# Side-chain changes in a minibinder against a (2Fe-2S)-binding protein

The binder covers a patch of the (2Fe-2S)-binding protein from an Omnitrophica bacterium where a strand, a short helix and neighbouring loops present hydrophobic side chains among charged ones. All structures and binding effects here are computed, not measured.

Target sequence, possibly a single domain: MIDVVFDPWDLTGKGEEGDSLLEIALEHGIPLQHACGGDAVCSTCAVRVIKGEVALSDMEDLEEETLDKLLPDRTANTRLACQTRIVLESRATLVRVISLEEQRLPSA

Starting binder, 63 residues: SRAVREAEITFGILLDMLEALEDAIIDEKPNPRSAARLEETYYSVLRIAQRYRRYLAEQAAKQ

Structure prediction before any mutation:
């Protein structure tokens, strides 16, 4: 298993190879938005990968198309949590991501 | 095989480099120009590490 930390909540889920970041979040009660239910047609589950990007699956064409359309100014480490899967757990590697939707919520 | 074992060693080094670069970017909070250079280096190393990860995964699938 690999630890996945979800900011801004600073909550940790446990993932295995093949699990998506969204699946991990939902299984651990982490309130990551997913308006389209994980079908890669919205950007509400979008995250930036802060640590452990090497442990994550390559971006496929559907994910890239959605990101290009909805988040054209995205950083290189921006992923859709529903389309991003754990592909390396043989090392004690921490994955840390931050939700784009939640990072812009007003503090007050 | 020897090629796979050497690739595993190289991959381990690349993982250590990525961790150090991530920590430098996150924890040291460098100025914008230094951050940009660190990020450029990080993605260069990441691309190489991803190639090794894919190679090793393919070799494991051939067992």
């Amino acid at each position: 298993m690999i630890d996945v930390v979800f900011d801004p909540w600073d909550l940790t889920g446990k993932g295995e190879e093949g699990d998506s970041l969204l699946e991990i979040a939902l299984e651990h009660g982490i309130p990551l938005q997913h308006a389209c239910g994980g079908d890669a047609v919205c950007s509400t589950c979008a995250v930036r990968v802060i640590k452990g990007e090497v442990a994550l699956s390559d971006m496929e064409d559907l994910e890239e198309e959605t990101l290009d359309k909805l988040l054209p100014d995205r950083t290189a480490n921006t992923r859709l949590a529903c389309q991003t899967r754990i592909v390396l757990e043989s090392r004690a590697t921490l994955v840390r991501v931050i939700s784009l939707e939640e990072q812009r919520l007003p503090s007050a | 095989s020897r090629a796979v074992r050497e690739a595993e060693i190289t991959f381990g080094i690349l993982l250590d480099m990525l961790e150090a670069l991530e920590d430098a970017i996150i924890d040291e909070k460098p100025n914008p120009r230094s951050a940009a250079r660190l990020e450029e280096t990080y993605y260069s190393v990441l691309r190489i590490a991803q190639r090794y990860r894919r190679y090793l995964a393919e070799q494991a699938a051939k067992q």

The binder's first helix lies along target Ile50, Lys51, Val54, Leu88 and Arg91, while its second reaches Glu53, Val54, Asp58, Ala76 and Val87. Every change is made in the binder, and each design is compared with the baseline, the best sequence up to that point.

## p.Pro30Arg/p.Ala57Lys

The p.Pro30Arg/p.Ala57Lys variant shows improved predicted binding and becomes the baseline. Position 30, in the first helix, has no steady target contact before or after. In the second helix, Lys57 reaches where alanine cannot, forming a salt bridge with target Glu17 and a hydrogen bond to the Val87 backbone. These may help, but the two changes are not separated.

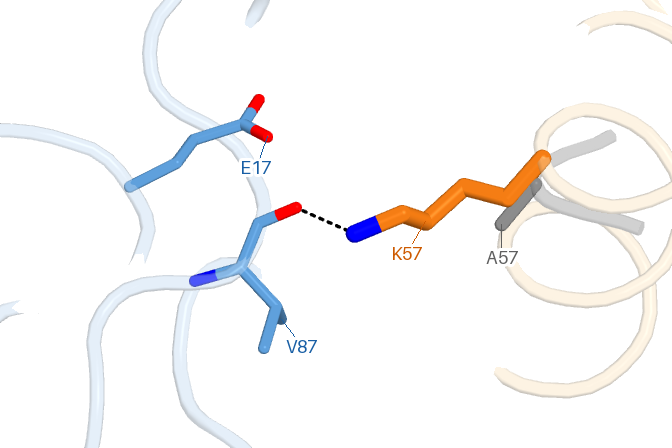
Position of p.Ala57Lys near target Glu17 and Val87, with the old side chain gray, the new one orange and target residues blue. The close-ups each come from a single predicted structure, whose polar contacts are dashed; the discussion ignores those that don't recur across predictions.

## p.Leu15Asp/p.Ala49Gln

With p.Leu15Asp/p.Ala49Gln, the binder is a far weaker predicted hit than the baseline. Binder Leu15 rests against target Val54, which Ala49 grazes from the second helix; the variant has no reliable placement. A charge and a larger polar group probably suit this hydrophobic spot poorly, though either could be responsible.

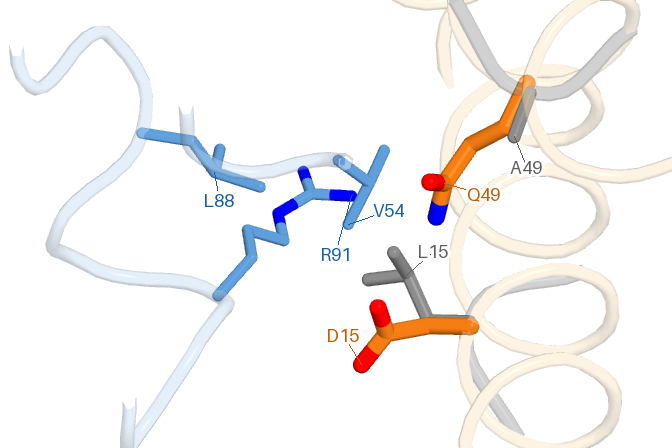
The p.Leu15Asp/p.Ala49Gln variant overlaid on the baseline pose, with target Val54, Leu88 and Arg91.

## p.Leu15Glu/p.Asp23Trp/p.Tyr43Thr/p.Lys57Val

With p.Leu15Glu/p.Asp23Trp/p.Tyr43Thr/p.Lys57Val, the binder is expected to bind far worse. Its pose shifts, and Glu15 pairs with target Arg91 instead of covering Val54. Trp23 leans against target Lys51 without aspartate's salt bridge. Thr43 loses tyrosine's contacts with target Glu53 and Ala76, and Val57 loses the lysine's. The new charge pair apparently cannot offset the combined losses.

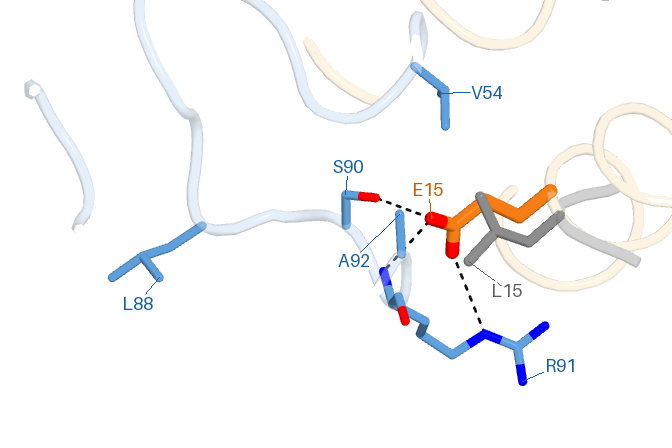
Close-up of p.Leu15Glu with target Val54, Leu88, Ser90, Arg91 and Ala92.

## p.Phe11Val

Variant p.Phe11Val gives a large loss of predicted affinity. Phe11, early in the first helix, lies against target Leu88; with valine, the binder cannot be placed with confidence. The shorter side chain probably fails to reach this hydrophobic partner.

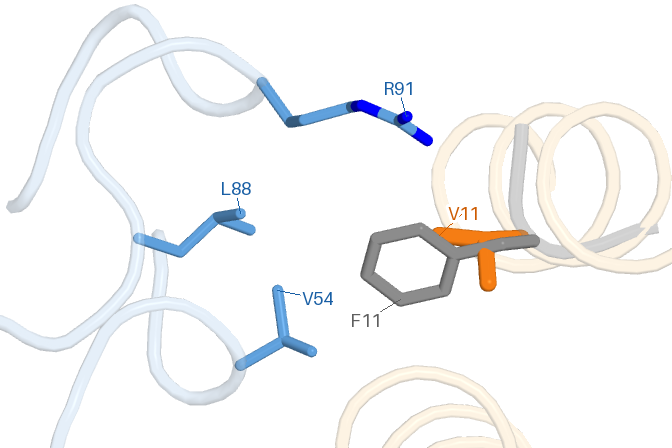
The p.Phe11Val variant overlaid on the baseline pose, with target Val54, Leu88 and Arg91.

## p.Leu46Ser

Should p.Leu46Ser be made, recognition of the target is predicted to deteriorate sharply. Binder Leu46 covers Glu53 and Val54 in the target's short helix, and the serine variant finds no dependable binding mode. A small, polar side chain presumably leaves that surface uncovered.

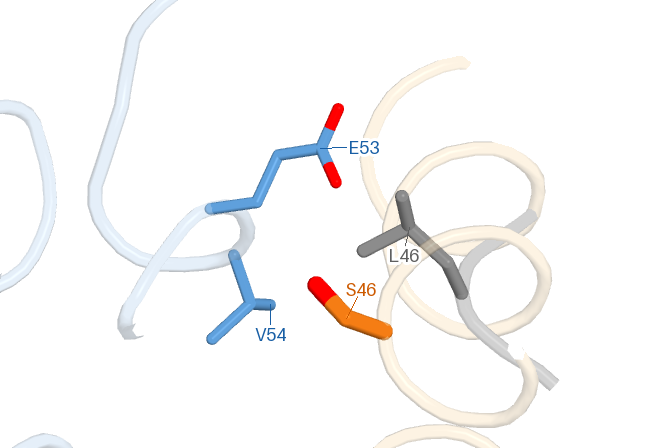
Close-up of p.Leu46Ser with target Glu53 and Val54.

## p.Glu22Lys/p.Ile26Tyr

Predicted binding of p.Glu22Lys/p.Ile26Tyr is severely impaired. Binder Glu22 lies along target Lys51 and hydrogen-bonds to the Gly52 backbone, while Ile26 meets Ile50 and Lys51. The variant's position is uncertain. Lysine may be repelled by target Lys51, and tyrosine may crowd the strand.

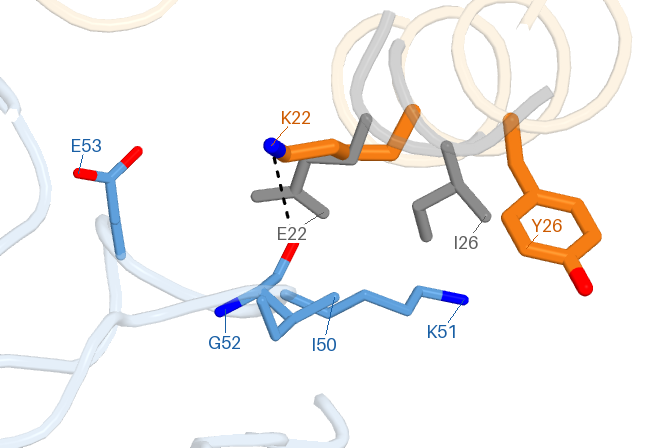
Close-up of p.Glu22Lys/p.Ile26Tyr with target Ile50, Lys51, Gly52 and Glu53.

## p.Gln50Lys

The binder with p.Gln50Lys is a stronger predicted hit and becomes the baseline. Gln50, in the second helix, only brushes target Asp58, whereas lysine forms a salt bridge with it. Binder Arg54 loses its own bridge to Asp58, so the gain suggests that position 50 is better placed to meet this acidic loop residue.

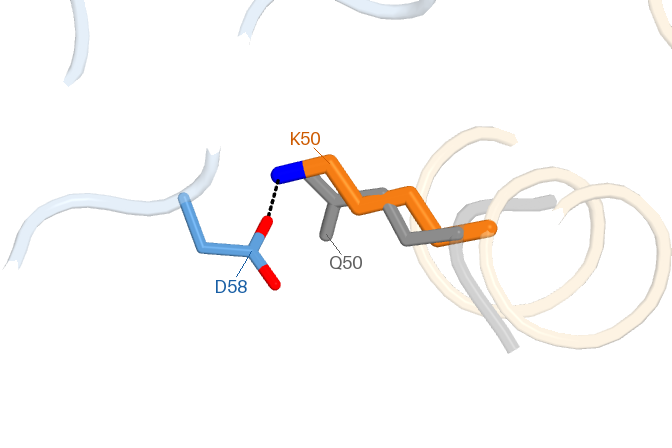
Close-up of p.Gln50Lys with target Asp58.

## p.Leu18Tyr/p.Leu46Val

As for p.Leu18Tyr/p.Leu46Val, the binder ends up with far worse modelled binding. The two leucines meet target Val54 from different helices, and no credible complex emerges without them. Tyrosine may be too bulky at 18, or valine too short at 46.

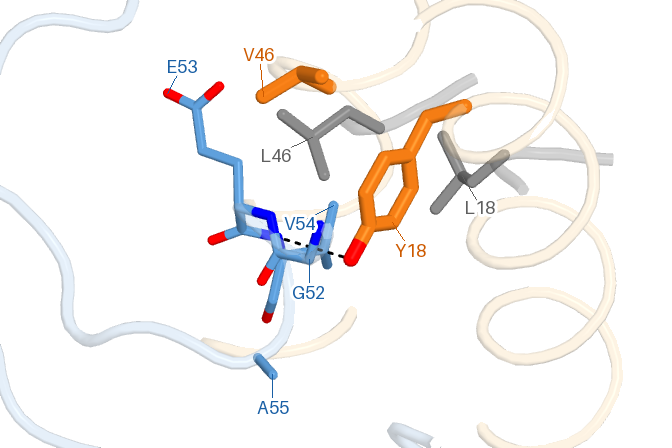
Close-up of p.Leu18Tyr/p.Leu46Val with target Gly52, Glu53, Val54 and Ala55.

## p.Asp16Asn/p.Lys29Glu

Variant p.Asp16Asn/p.Lys29Glu gives predicted affinity on a par with the baseline, which is retained. Binder Asp16 has only a marginal contact with target Arg91, which asparagine drops, and neither residue at 29 engages the target. These first-helix charges appear to matter little.

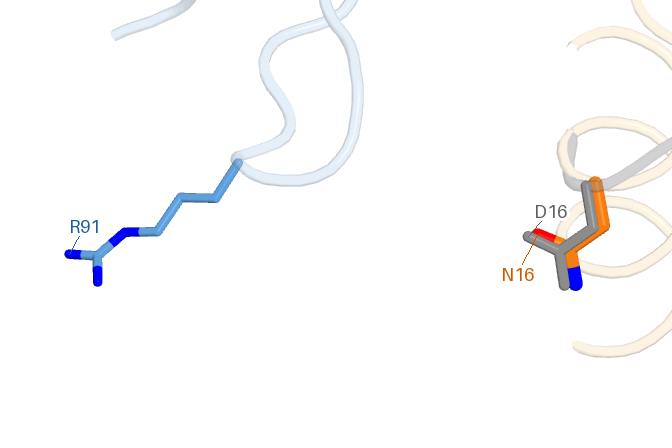
Close-up of p.Asp16Asn with target Arg91.

## p.Leu15Ile/p.Glu22Met/p.Asp23Pro/p.Arg53Tyr

If p.Leu15Ile/p.Glu22Met/p.Asp23Pro/p.Arg53Tyr is introduced, predicted recognition deteriorates greatly. No reliable pose remains. The replaced residues contact target Val54, Lys51 and Gly52, and binder Arg53 also bonds to Asp58 and the Val54 and Leu56 backbones while touching Val87. Proline may additionally distort the first helix, but no single cause can be assigned.

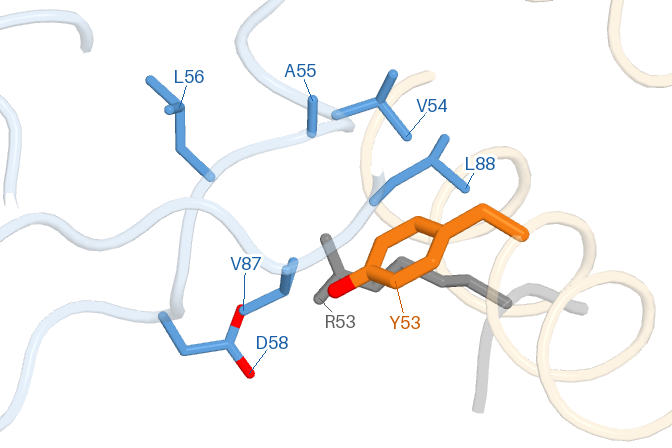
Close-up of p.Arg53Tyr with target Val54, Ala55, Leu56, Asp58, Val87 and Leu88.

## p.Ile13Ala/p.Glu22Gln/p.Ala49Ser/p.Arg53Asn

In predicted binding, p.Ile13Ala/p.Glu22Gln/p.Ala49Ser/p.Arg53Asn is heavily impaired. Position 13 stays clear of the target, and Ser49, like alanine, skims Val54. Gln22 still touches target Lys51 but bonds to the backbone of Ile50 instead of Gly52. Asn53 trades arginine's network for a hydrogen bond to the target Val87 backbone.

Binder Leu15 gains contact with target Leu88, but Ile26 leaves the target strand and Tyr43 loses its bond to Glu53. The cost may be spread across both helices.

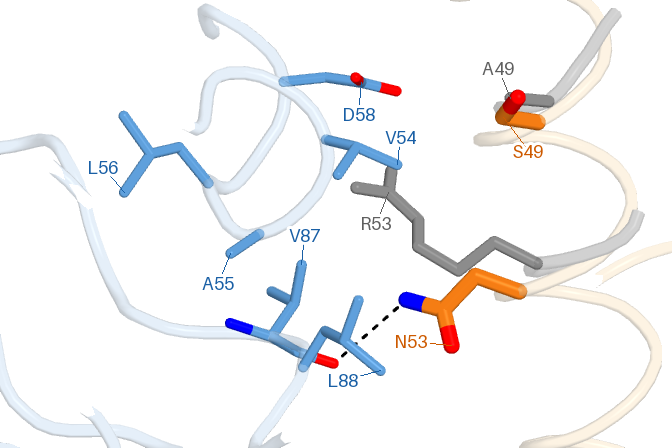
Close-up of p.Ala49Ser/p.Arg53Asn with target Val54, Leu56, Asp58, Val87 and Leu88.

## p.Asp16Phe/p.Glu19Phe

The binder with p.Asp16Phe/p.Glu19Phe is a comparable predicted hit, and the baseline stands. Phe16 loses aspartate's faint contact with target Arg91. Phe19 settles against target Ala92 and Thr93, whereas glutamate just reaches Lys51. The added aromatic contact brings no evident net benefit.

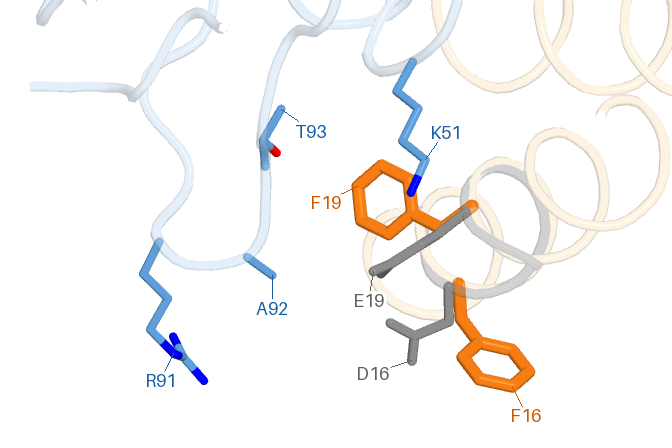
Close-up of p.Asp16Phe/p.Glu19Phe with target Lys51, Arg91, Ala92 and Thr93.

## p.Thr10Ile/p.Ile13Ala/p.Asp27Glu/p.Pro32Gly

With p.Thr10Ile/p.Ile13Ala/p.Asp27Glu/p.Pro32Gly, the binder is predicted to bind better and becomes the baseline. Positions 10, 13 and 27 lie in the first helix and 32 in the connecting loop. None holds a target contact before or after, so contacts do not explain the gain. An effect on the binder's own fold is possible.

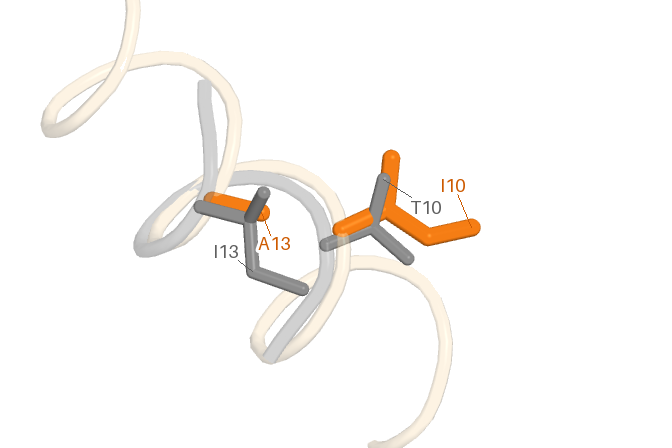
Close-up of p.Thr10Ile/p.Ile13Ala, with no target residue near enough to draw.

## p.Leu46Phe/p.Arg53Leu

Variant p.Leu46Phe/p.Arg53Leu yields roughly equal predicted affinity and is not carried forward. Phe46 preserves contact with target Glu53 and Val54, consistent with a need for hydrophobic bulk. Leu53 gives up arginine's polar network and meets target Leu88. Binder Leu15 also reaches Leu88, Tyr43 rests on target Glu53, and Lys50 bonds to the Val54 backbone; together these may compensate.

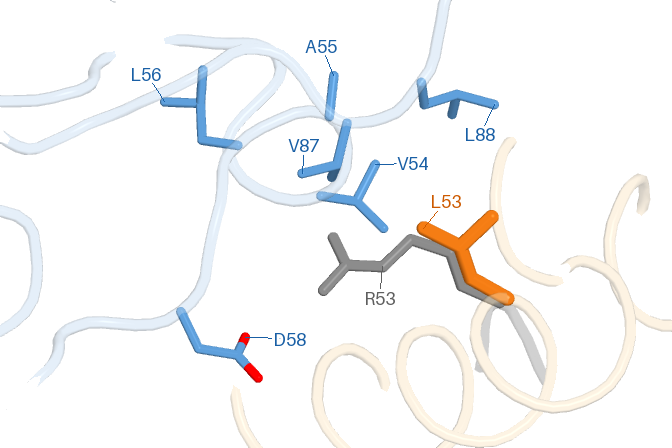
Close-up of p.Arg53Leu with target Val54, Leu56, Asp58, Val87 and Leu88.

## p.Lys57Ala

Should p.Lys57Ala be made, recognition is expected to continue essentially unaltered, so the baseline keeps lysine. The contacts with target Glu17 and Val87 disappear, while binder Arg54 regains its salt bridge with Asp58. Lys57 is therefore dispensable in this background, which cautions against crediting it alone for the first design's gain.

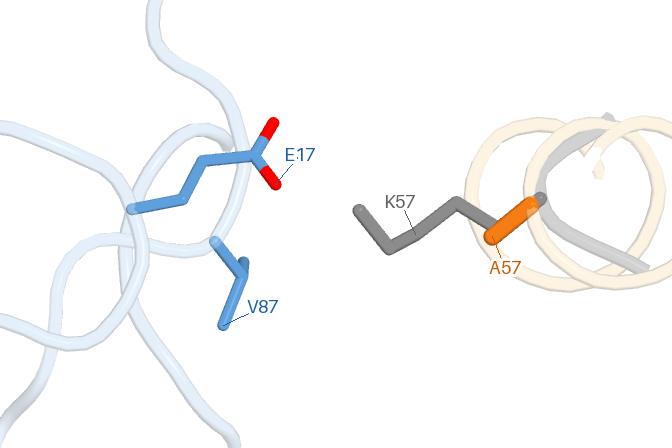
Close-up of p.Lys57Ala with target Glu17 and Val87.

## p.Phe11Tyr/p.Leu15Ile/p.Glu22Tyr/p.Ala49Val

The p.Phe11Tyr/p.Leu15Ile/p.Glu22Tyr/p.Ala49Val variant is markedly impaired in predicted binding. Its placement is unresolved. The changes add a hydroxyl near target Leu88, branched side chains beside Val54, and a ring where glutamate meets Lys51 and Gly52. Any of these could spoil a close fit.

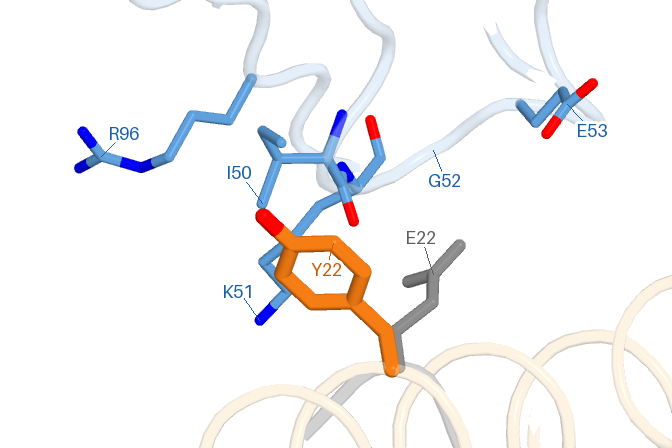
Position of p.Glu22Tyr overlaid on the baseline pose, with target Ile50, Lys51, Gly52, Glu53 and Arg96.

## What the target wants from a binder

The best design carries p.Thr10Ile/p.Ile13Ala/p.Asp27Glu/p.Pro30Arg/p.Pro32Gly/p.Gln50Lys/p.Ala57Lys. Its predicted binding is far better than the starting binder's, and its interface is modelled with confidence.

Final sequence: SRAVREAEIIFGALLDMLEALEDAIIEEKRNGRSAARLEETYYSVLRIAKRYRRYLKEQAAKQ

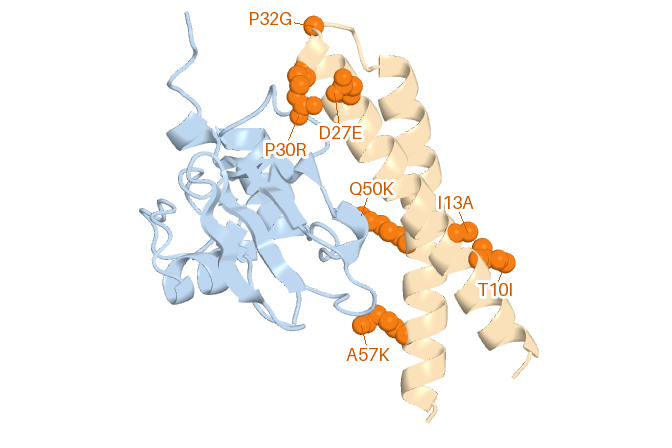
The final complex, with the target pale blue, the binder pale orange and side chains that differ from the start as orange spheres.

The predictions favor hydrophobic coverage of target Val54 and Leu88 by binder Phe11, Leu15, Leu18 and a large nonpolar residue at 46. Evidence is most direct at 11 and 46, where valine and serine respectively are costly on their own.

Around that core, they favor complementary charge: binder Lys50 at target Asp58, and Glu22 and Asp23 beside target Lys51. Binder Ile26 covers the target strand and Tyr43 meets Ala76. Support for positions 15, 18, 22, 23, 26 and 43 comes only from combined changes. Binder Arg53 supplies a polar network, although leucine is tolerated there alongside Phe46, and positions 16, 19, 29 and 57 accept the alternatives tried.

The predictions argue against shrinking the core side chains and, less directly, against placing charge or extra bulk at 15, 18 or 49 beside target Val54, or positive charge opposite Lys51.